# Side-chain choices in a minibinder for the phosphatase NudJ

A tryptophan on a surface loop marks the binding site on our target, the phosphatase NudJ from Pseudomonadota. Beside it lie the start of a helix and several strands rich in nonpolar residues. Every structure and binding effect described here is computed rather than measured.

Target sequence: MRSTLHERWINMDWTPHITVAAIIESEQGFLLIEESSDGATVFNQPAGHWDEGETLIEAVARETLEESAWHFEPQAIVGIYQYTSPTNQTTYLRVCYCGRHHSHAPDRALDTGILRTVWLTRDEIANLPNLRSPMVLRCIARFYLVEASRRLGDSWKLSLDVYIYSDIPTDDLAYGFRHEDFVQLELAWYF

Starting binder: SKKKLTKKQKEDFQQAVMEILKDGEKKIAKVQAEGGDDMEEKIMEIQYDVMEKLEKAIAEFDAQ

A model of the two together, with the target as the first chain:
């Protein structure tokens, strides 16, 4: 007998709210937006809620166009972050994509509340007093891991993954991981 | 524009995500209850497993 799981879990007390975010790099840095928040401004990546009728790739491309006027082709997931709000017990899932930007529509009006788009280096972002969330920097750190794997092959990526995971001195980790211990962690990470 | 996803496709995806997250929370709660010197490492391993499963589920959904 098949379980009641085919009847759907939608009526359970808990359903995650899914959001998407974009990491877009150029020679000038990473694409951020400056947005209004309670009488102040904050910097964030292009990001927003997943809408009915679209995939997550479609959502992040749409949000990027709406908030930055850049056309974005998502190519990989660089991070997935879970957050449960203590005030309303809502669980949020933020899926961060990297990919290619390929045209700008500068005459397109930006979404309500978006003041401007900017390109900032990682160091400039790290020194912002008004970054919307520490997840922006976490997504950038993981983007470097994904980019390094793509450019240098899987062996270099294995070293970076364990460095972030263990908080152990880089010299010890990099040397020891030549011996294939990394392969097990990579398989759990990339399936 | 593209053909819209069906209600069933969306509901199946939401259910898969919910099951992955709930299973991860259950495993983390068990590790927290047991405690020990390796608690943080065990939690991180569970988080990596959850992320791998989520990435696969999302990739399958995005392919529709």

The 64-residue binder presents two helices. Helix 1 rests against that tryptophan, W50, and against target W14, while helix 2 crosses target L56, I77 and I80. Each variant is made from, and compared with, the best design so far, called the template.

## 1. M51F

Summary for M51F: a neutral change in predicted binding. In helix 2, methionine lies against target I80 and W189. Phenylalanine keeps I80 and exchanges W189 for G79 as the binder shifts, apparently an even trade. The starting design remains the template.

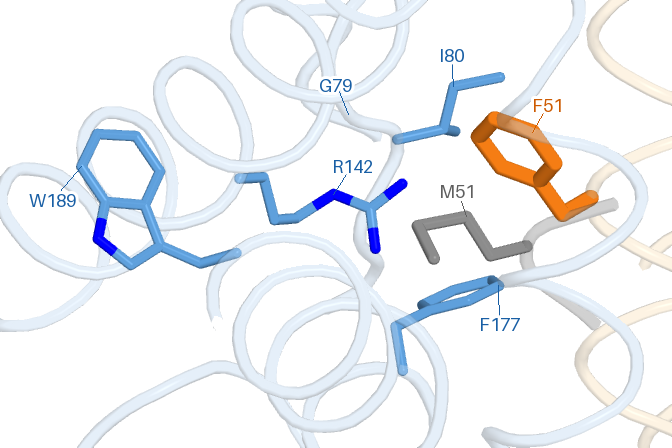
M51F near target G79, I80 and W189, with the old side chain in gray, the new one in orange and target residues in blue. Each close-up shows one of several predicted models, with close polar atoms joined by dashes; only those that persist from model to model count as bonds in the text.

## 2. K4L

For the binder in complex with the target, K4L is predicted to reduce affinity. Lysine and leucine alike only graze target G53 from the binder's N-terminal loop. The pose moves, but the contacts do not explain the loss. K4 stays.

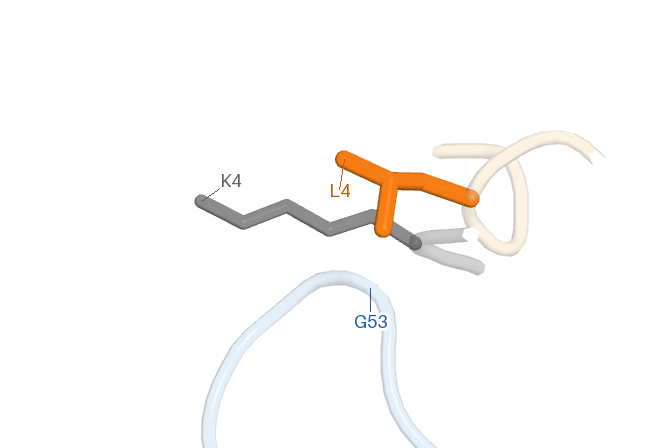
K4L beside target G53, with the old binder laid onto the new pose.

## 3. M51Y

The binder with M51Y is expected to bind more avidly than the template. Like phenylalanine, tyrosine gives up target W189 and lies against G79 and I80, but in its shifted pose it also reaches L173 and L185. The two rings differ only by a hydroxyl, so its added reach or polarity may be responsible, although no hydrogen bond to the target appears. M51Y enters the template.

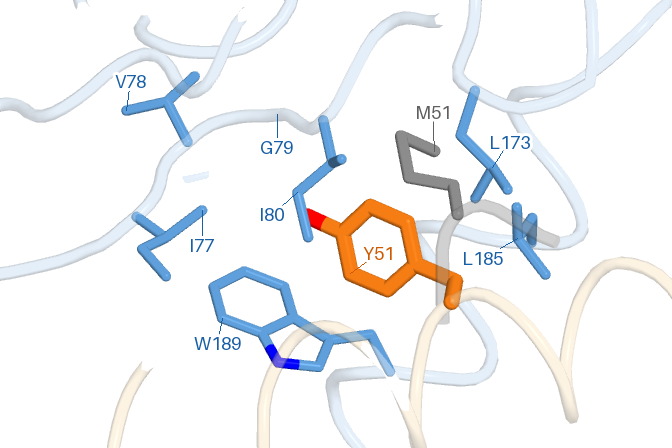
M51Y among target G79, I80, L173, L185 and W189.

## 4. I58D

Summary for I58D: a large predicted setback. The helix 2 isoleucine nestles among target L56, I77, I80 and V95; with aspartate, the binder cannot be placed reliably. A carboxylate here would probably have to shed its water with little compensation from these nonpolar neighbors. I58 is kept.

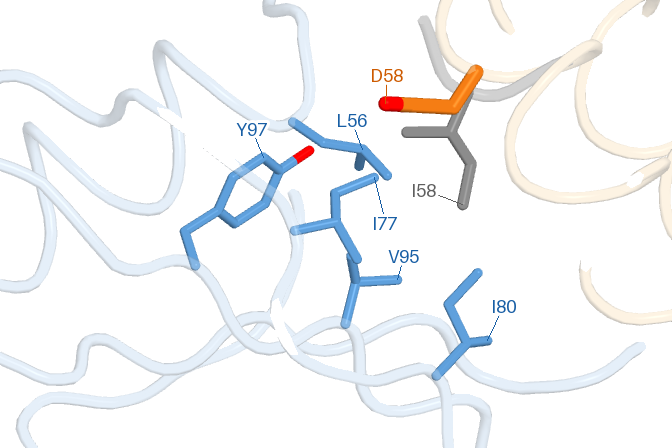
I58D laid onto the earlier pose, among target L56, I77, I80, V95 and Y97.

## 5. L5Q

In the modelled complex, L5Q sharply reduces affinity. Leucine in the binder's loop leans on target G53, E54 and T55, whereas the glutamine variant has no dependable pose. Even a polar loop offers carbon surfaces for packing, and leucine may cover them better than a flexible amide can. The template is unchanged.

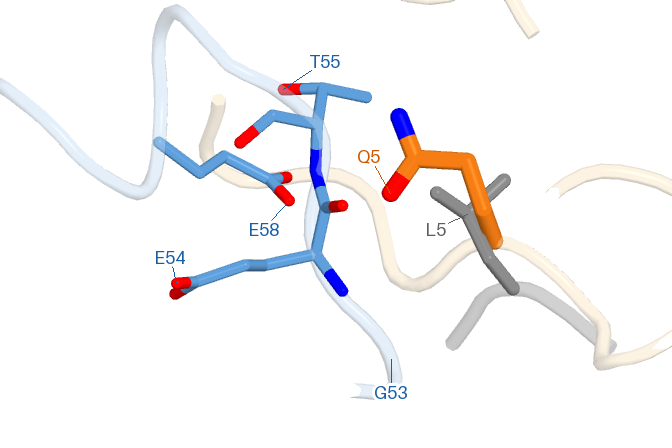
L5Q superimposed on the earlier pose, beside target G53, E54, T55 and E58.

## 6. K10R

With K10R, the binder is predicted to hold the target more tightly than the template does. Lysine in helix 1 rests on target W50. Arginine preserves that contact, adds one with E52 and donates a hydrogen bond to the D51 backbone. Its flat guanidinium group suits both aromatic packing and hydrogen bonding, which plausibly outweighs the contact that binder Y51 loses with target L173 as the pose adjusts. K10R is carried forward alongside M51Y.

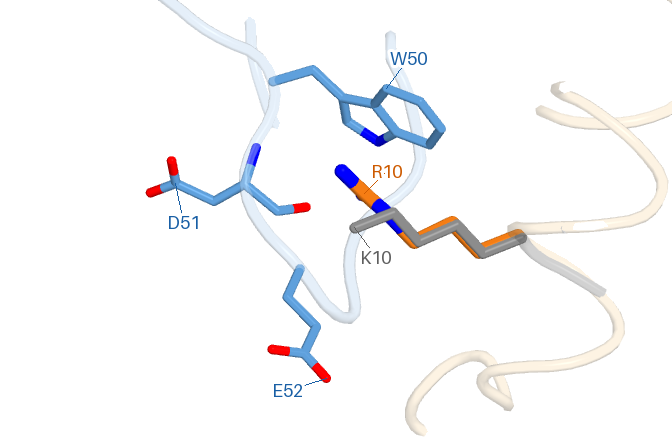
K10R with target W50, D51 and E52, the old binder overlaid on the new pose.

## 7. L5H

Summary for L5H: a severe setback in computed binding. Leucine's fit against target G53, E54 and T55 gives way to an uncertain placement of the binder. Histidine and glutamine differ in shape but are both polar, suggesting that this position prefers a nonpolar side chain. L5 is retained.

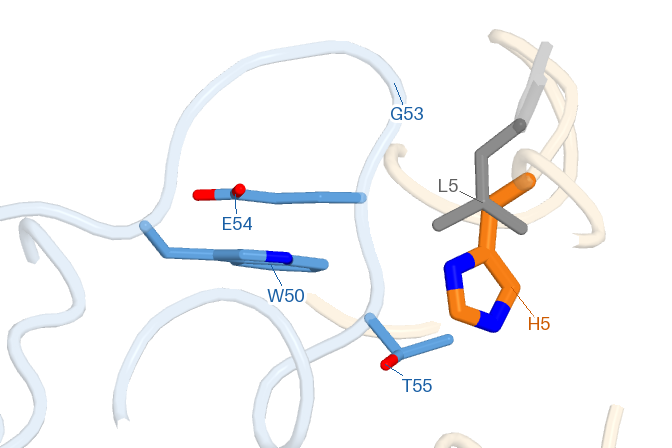
L5H near target W50, G53, E54 and T55.

## 8. L54P

For the complex, L54P is predicted to be a strongly affinity-reducing mutation. Leucine contacts target I80, and no convincing arrangement emerges with proline. Lacking a backbone amide hydrogen, proline probably distorts helix 2 as well as removing nonpolar surface. The template keeps L54.

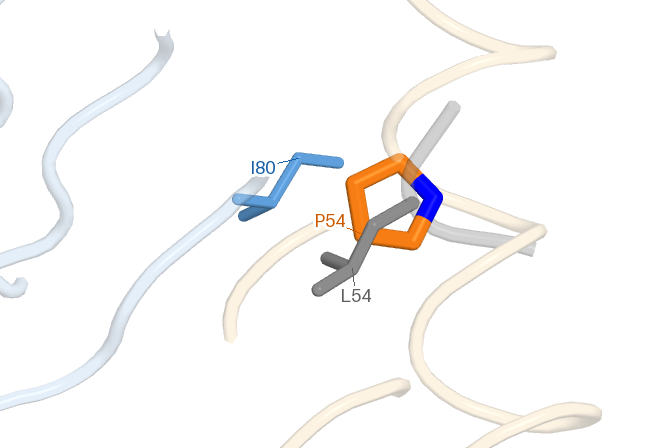
L54P placed on the earlier pose, next to target I80.

## 9. I58L

The binder with I58L is expected to bind far less avidly than the template. Isoleucine fits against target L56, I77, I80 and V95, yet its isomer yields no reliable complex. Leucine has the same volume but branches one carbon farther from the backbone, so shape seems to matter here along with hydrophobicity. I58 stays.

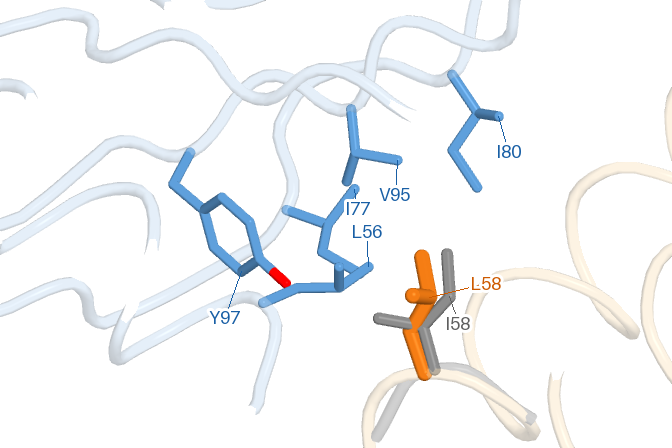
I58L overlaid on the earlier pose, with target L56, I77, I80, V95 and Y97.

## 10. D62I

Summary for D62I: a major predicted setback. The aspartate, near the end of helix 2, sits against target L56 and I57 and hydrogen-bonds to their backbone and to Y97. Exposed amide groups at the start of a helix are natural partners for a carboxylate. The isoleucine side chain cannot make these bonds, which may explain why the variant lacks a well-defined pose. D62 is kept.

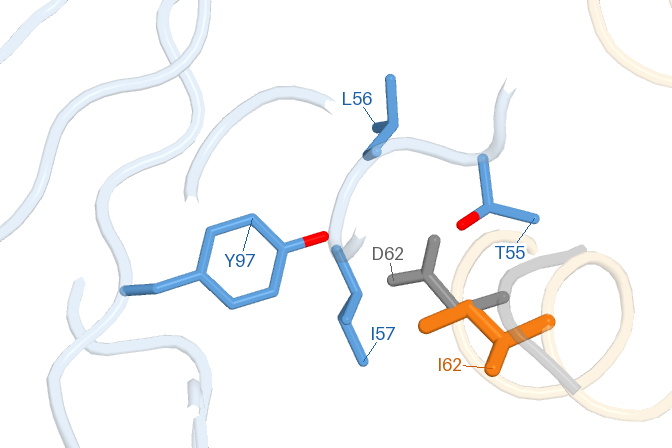
D62I laid onto the earlier pose, beside target T55, L56, I57 and Y97.

## 11. A59L

In the computed complex, A59L enhances affinity. Alanine makes no consistent contact with the target, but leucine reaches from helix 2 to target I77 as the binder repositions. The gain likely comes from extending the nonpolar patch around binder I58 with a residue well suited to a helix. A59L joins M51Y and K10R in the template.

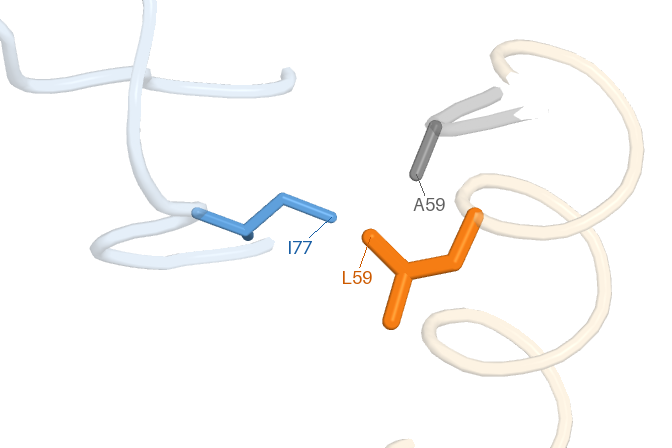
A59L next to target I77.

## 12. Y48I

The binder with Y48I is predicted to bind about as avidly as the template. In the template, this helix 2 tyrosine only brushes target Y190; after a shift in pose, isoleucine only brushes V162. Neither appears to contribute much, and Y48 remains.

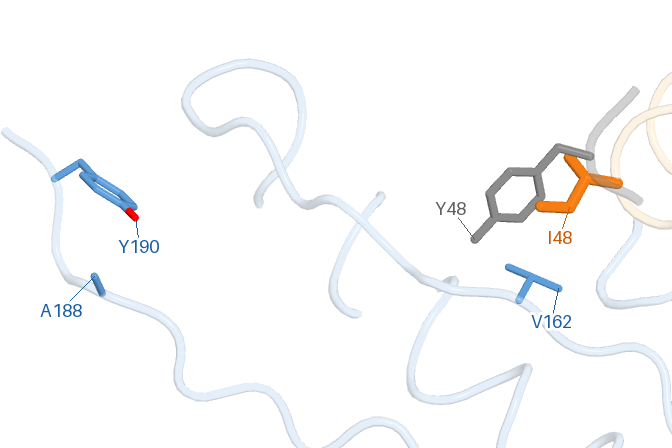
Y48I near target V162, A188 and Y190.

## 13. I58W

Summary for I58W: a large setback in modelled binding. Isoleucine's seat among target L56, I77, I80 and V95 is probably too small for an indole ring, and the variant finds no trustworthy placement. Together with aspartate and leucine, this points to a site selective for polarity, shape and size. The template keeps I58.

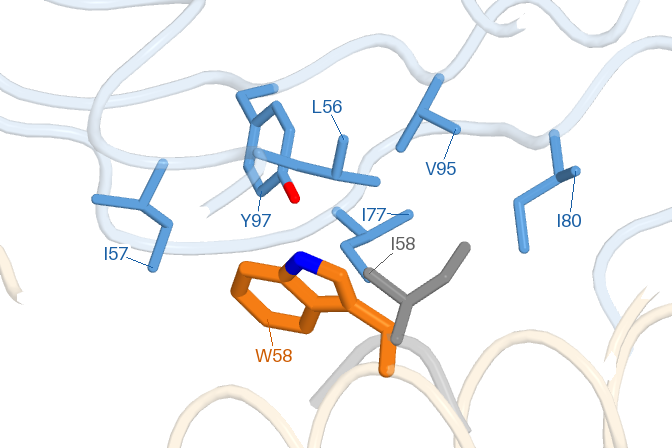
I58W superimposed on the earlier pose, among target L56, I57, I77, I80, V95 and Y97.

## 14. D62K

For the bound pair, D62K is predicted to lower affinity greatly. Aspartate can accept hydrogen bonds from target Y97 and the backbone of L56 and I57; with lysine, the binding mode becomes uncertain. A positive charge is likely a poor match for the partially positive start of the target helix. D62 stays.

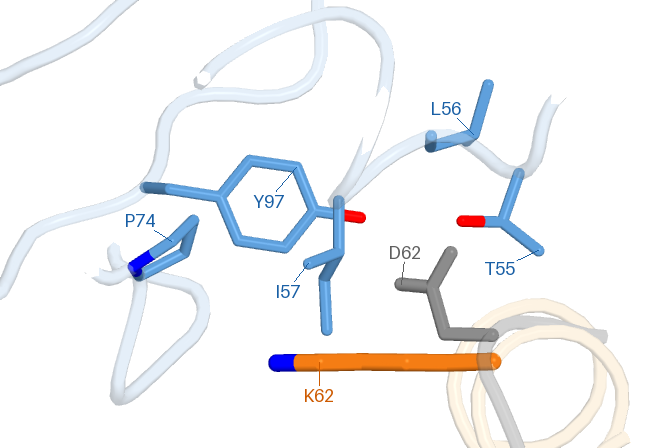
D62K placed on the earlier pose, with target T55, L56, I57, P74 and Y97.

## 15. F61Y

With F61Y, the binder is expected to hold the target about as tightly as the template does. Both rings reach from helix 2 to target W50, T55 and L56. Tyrosine also touches E54 and hydrogen-bonds to its backbone and to W50, but the pose changes and binder R10 loses contact with target E52. That loss, or the cost of stripping water from the hydroxyl, may cancel the new bonds. F61 is retained.

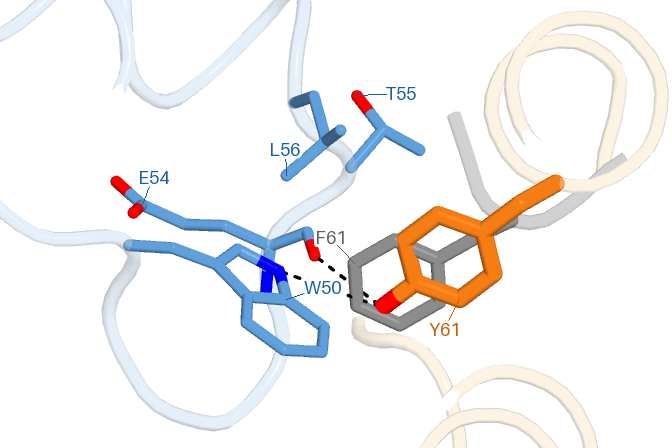
F61Y beside target W50, E54, T55 and L56.

## 16. D62L

Summary for D62L: a steep predicted setback. Leucine resembles aspartate in outline, but its side chain cannot hydrogen-bond to target Y97 or the L56 and I57 backbone, and no credible pose results. As with isoleucine and lysine, the missing carboxylate is the likeliest cause. The template is unchanged.

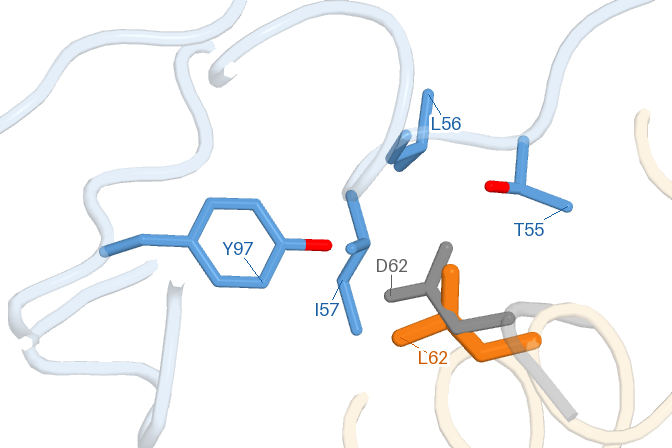
D62L overlaid on the earlier pose, near target T55, L56, I57 and Y97.

## What NudJ asks of a binder

The best design is K10R+M51Y+A59L. It has a confidently modelled interface and is predicted to bind far better than the starting binder.

Final binder: SKKKLTKKQREDFQQAVMEILKDGEKKIAKVQAEGGDDMEEKIMEIQYDVYEKLEKAILEFDAQ

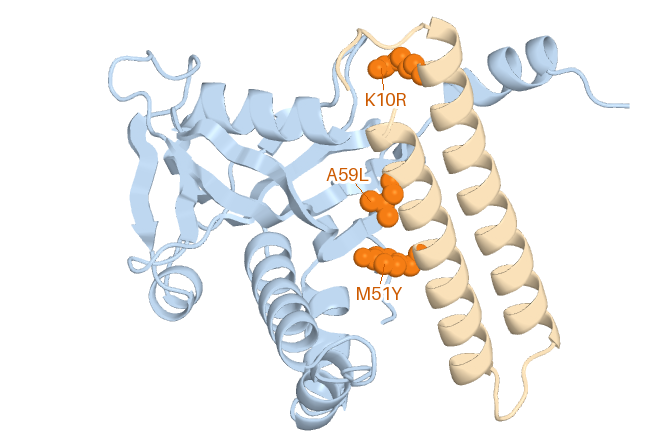
The final complex, with the target in pale blue, the binder in pale orange and the side chains of K10R+M51Y+A59L as orange spheres.

The predictions favor a closely fitted nonpolar center bordered by hydrogen bonds to the target's backbone. On binder helix 2, they call for isoleucine at 58 among target L56, I77, I80 and V95, and aspartate at 62 at the start of the target helix. Leucines at 54 and 59 and tyrosine at 51 extend the packing over target I80 and I77. Around the target's W50 loop, they favor leucine at binder position 5, arginine at 10, and either phenylalanine or tyrosine at 61. Binder F13, Q14, M18, L21 and K22 also meet the target's tryptophans, but their preferences are untested.

The same predictions argue against polar replacements at 5, leucine at 4, proline at 54, added charge, bulk or altered branching at 58, and nonpolar or positive side chains at 62.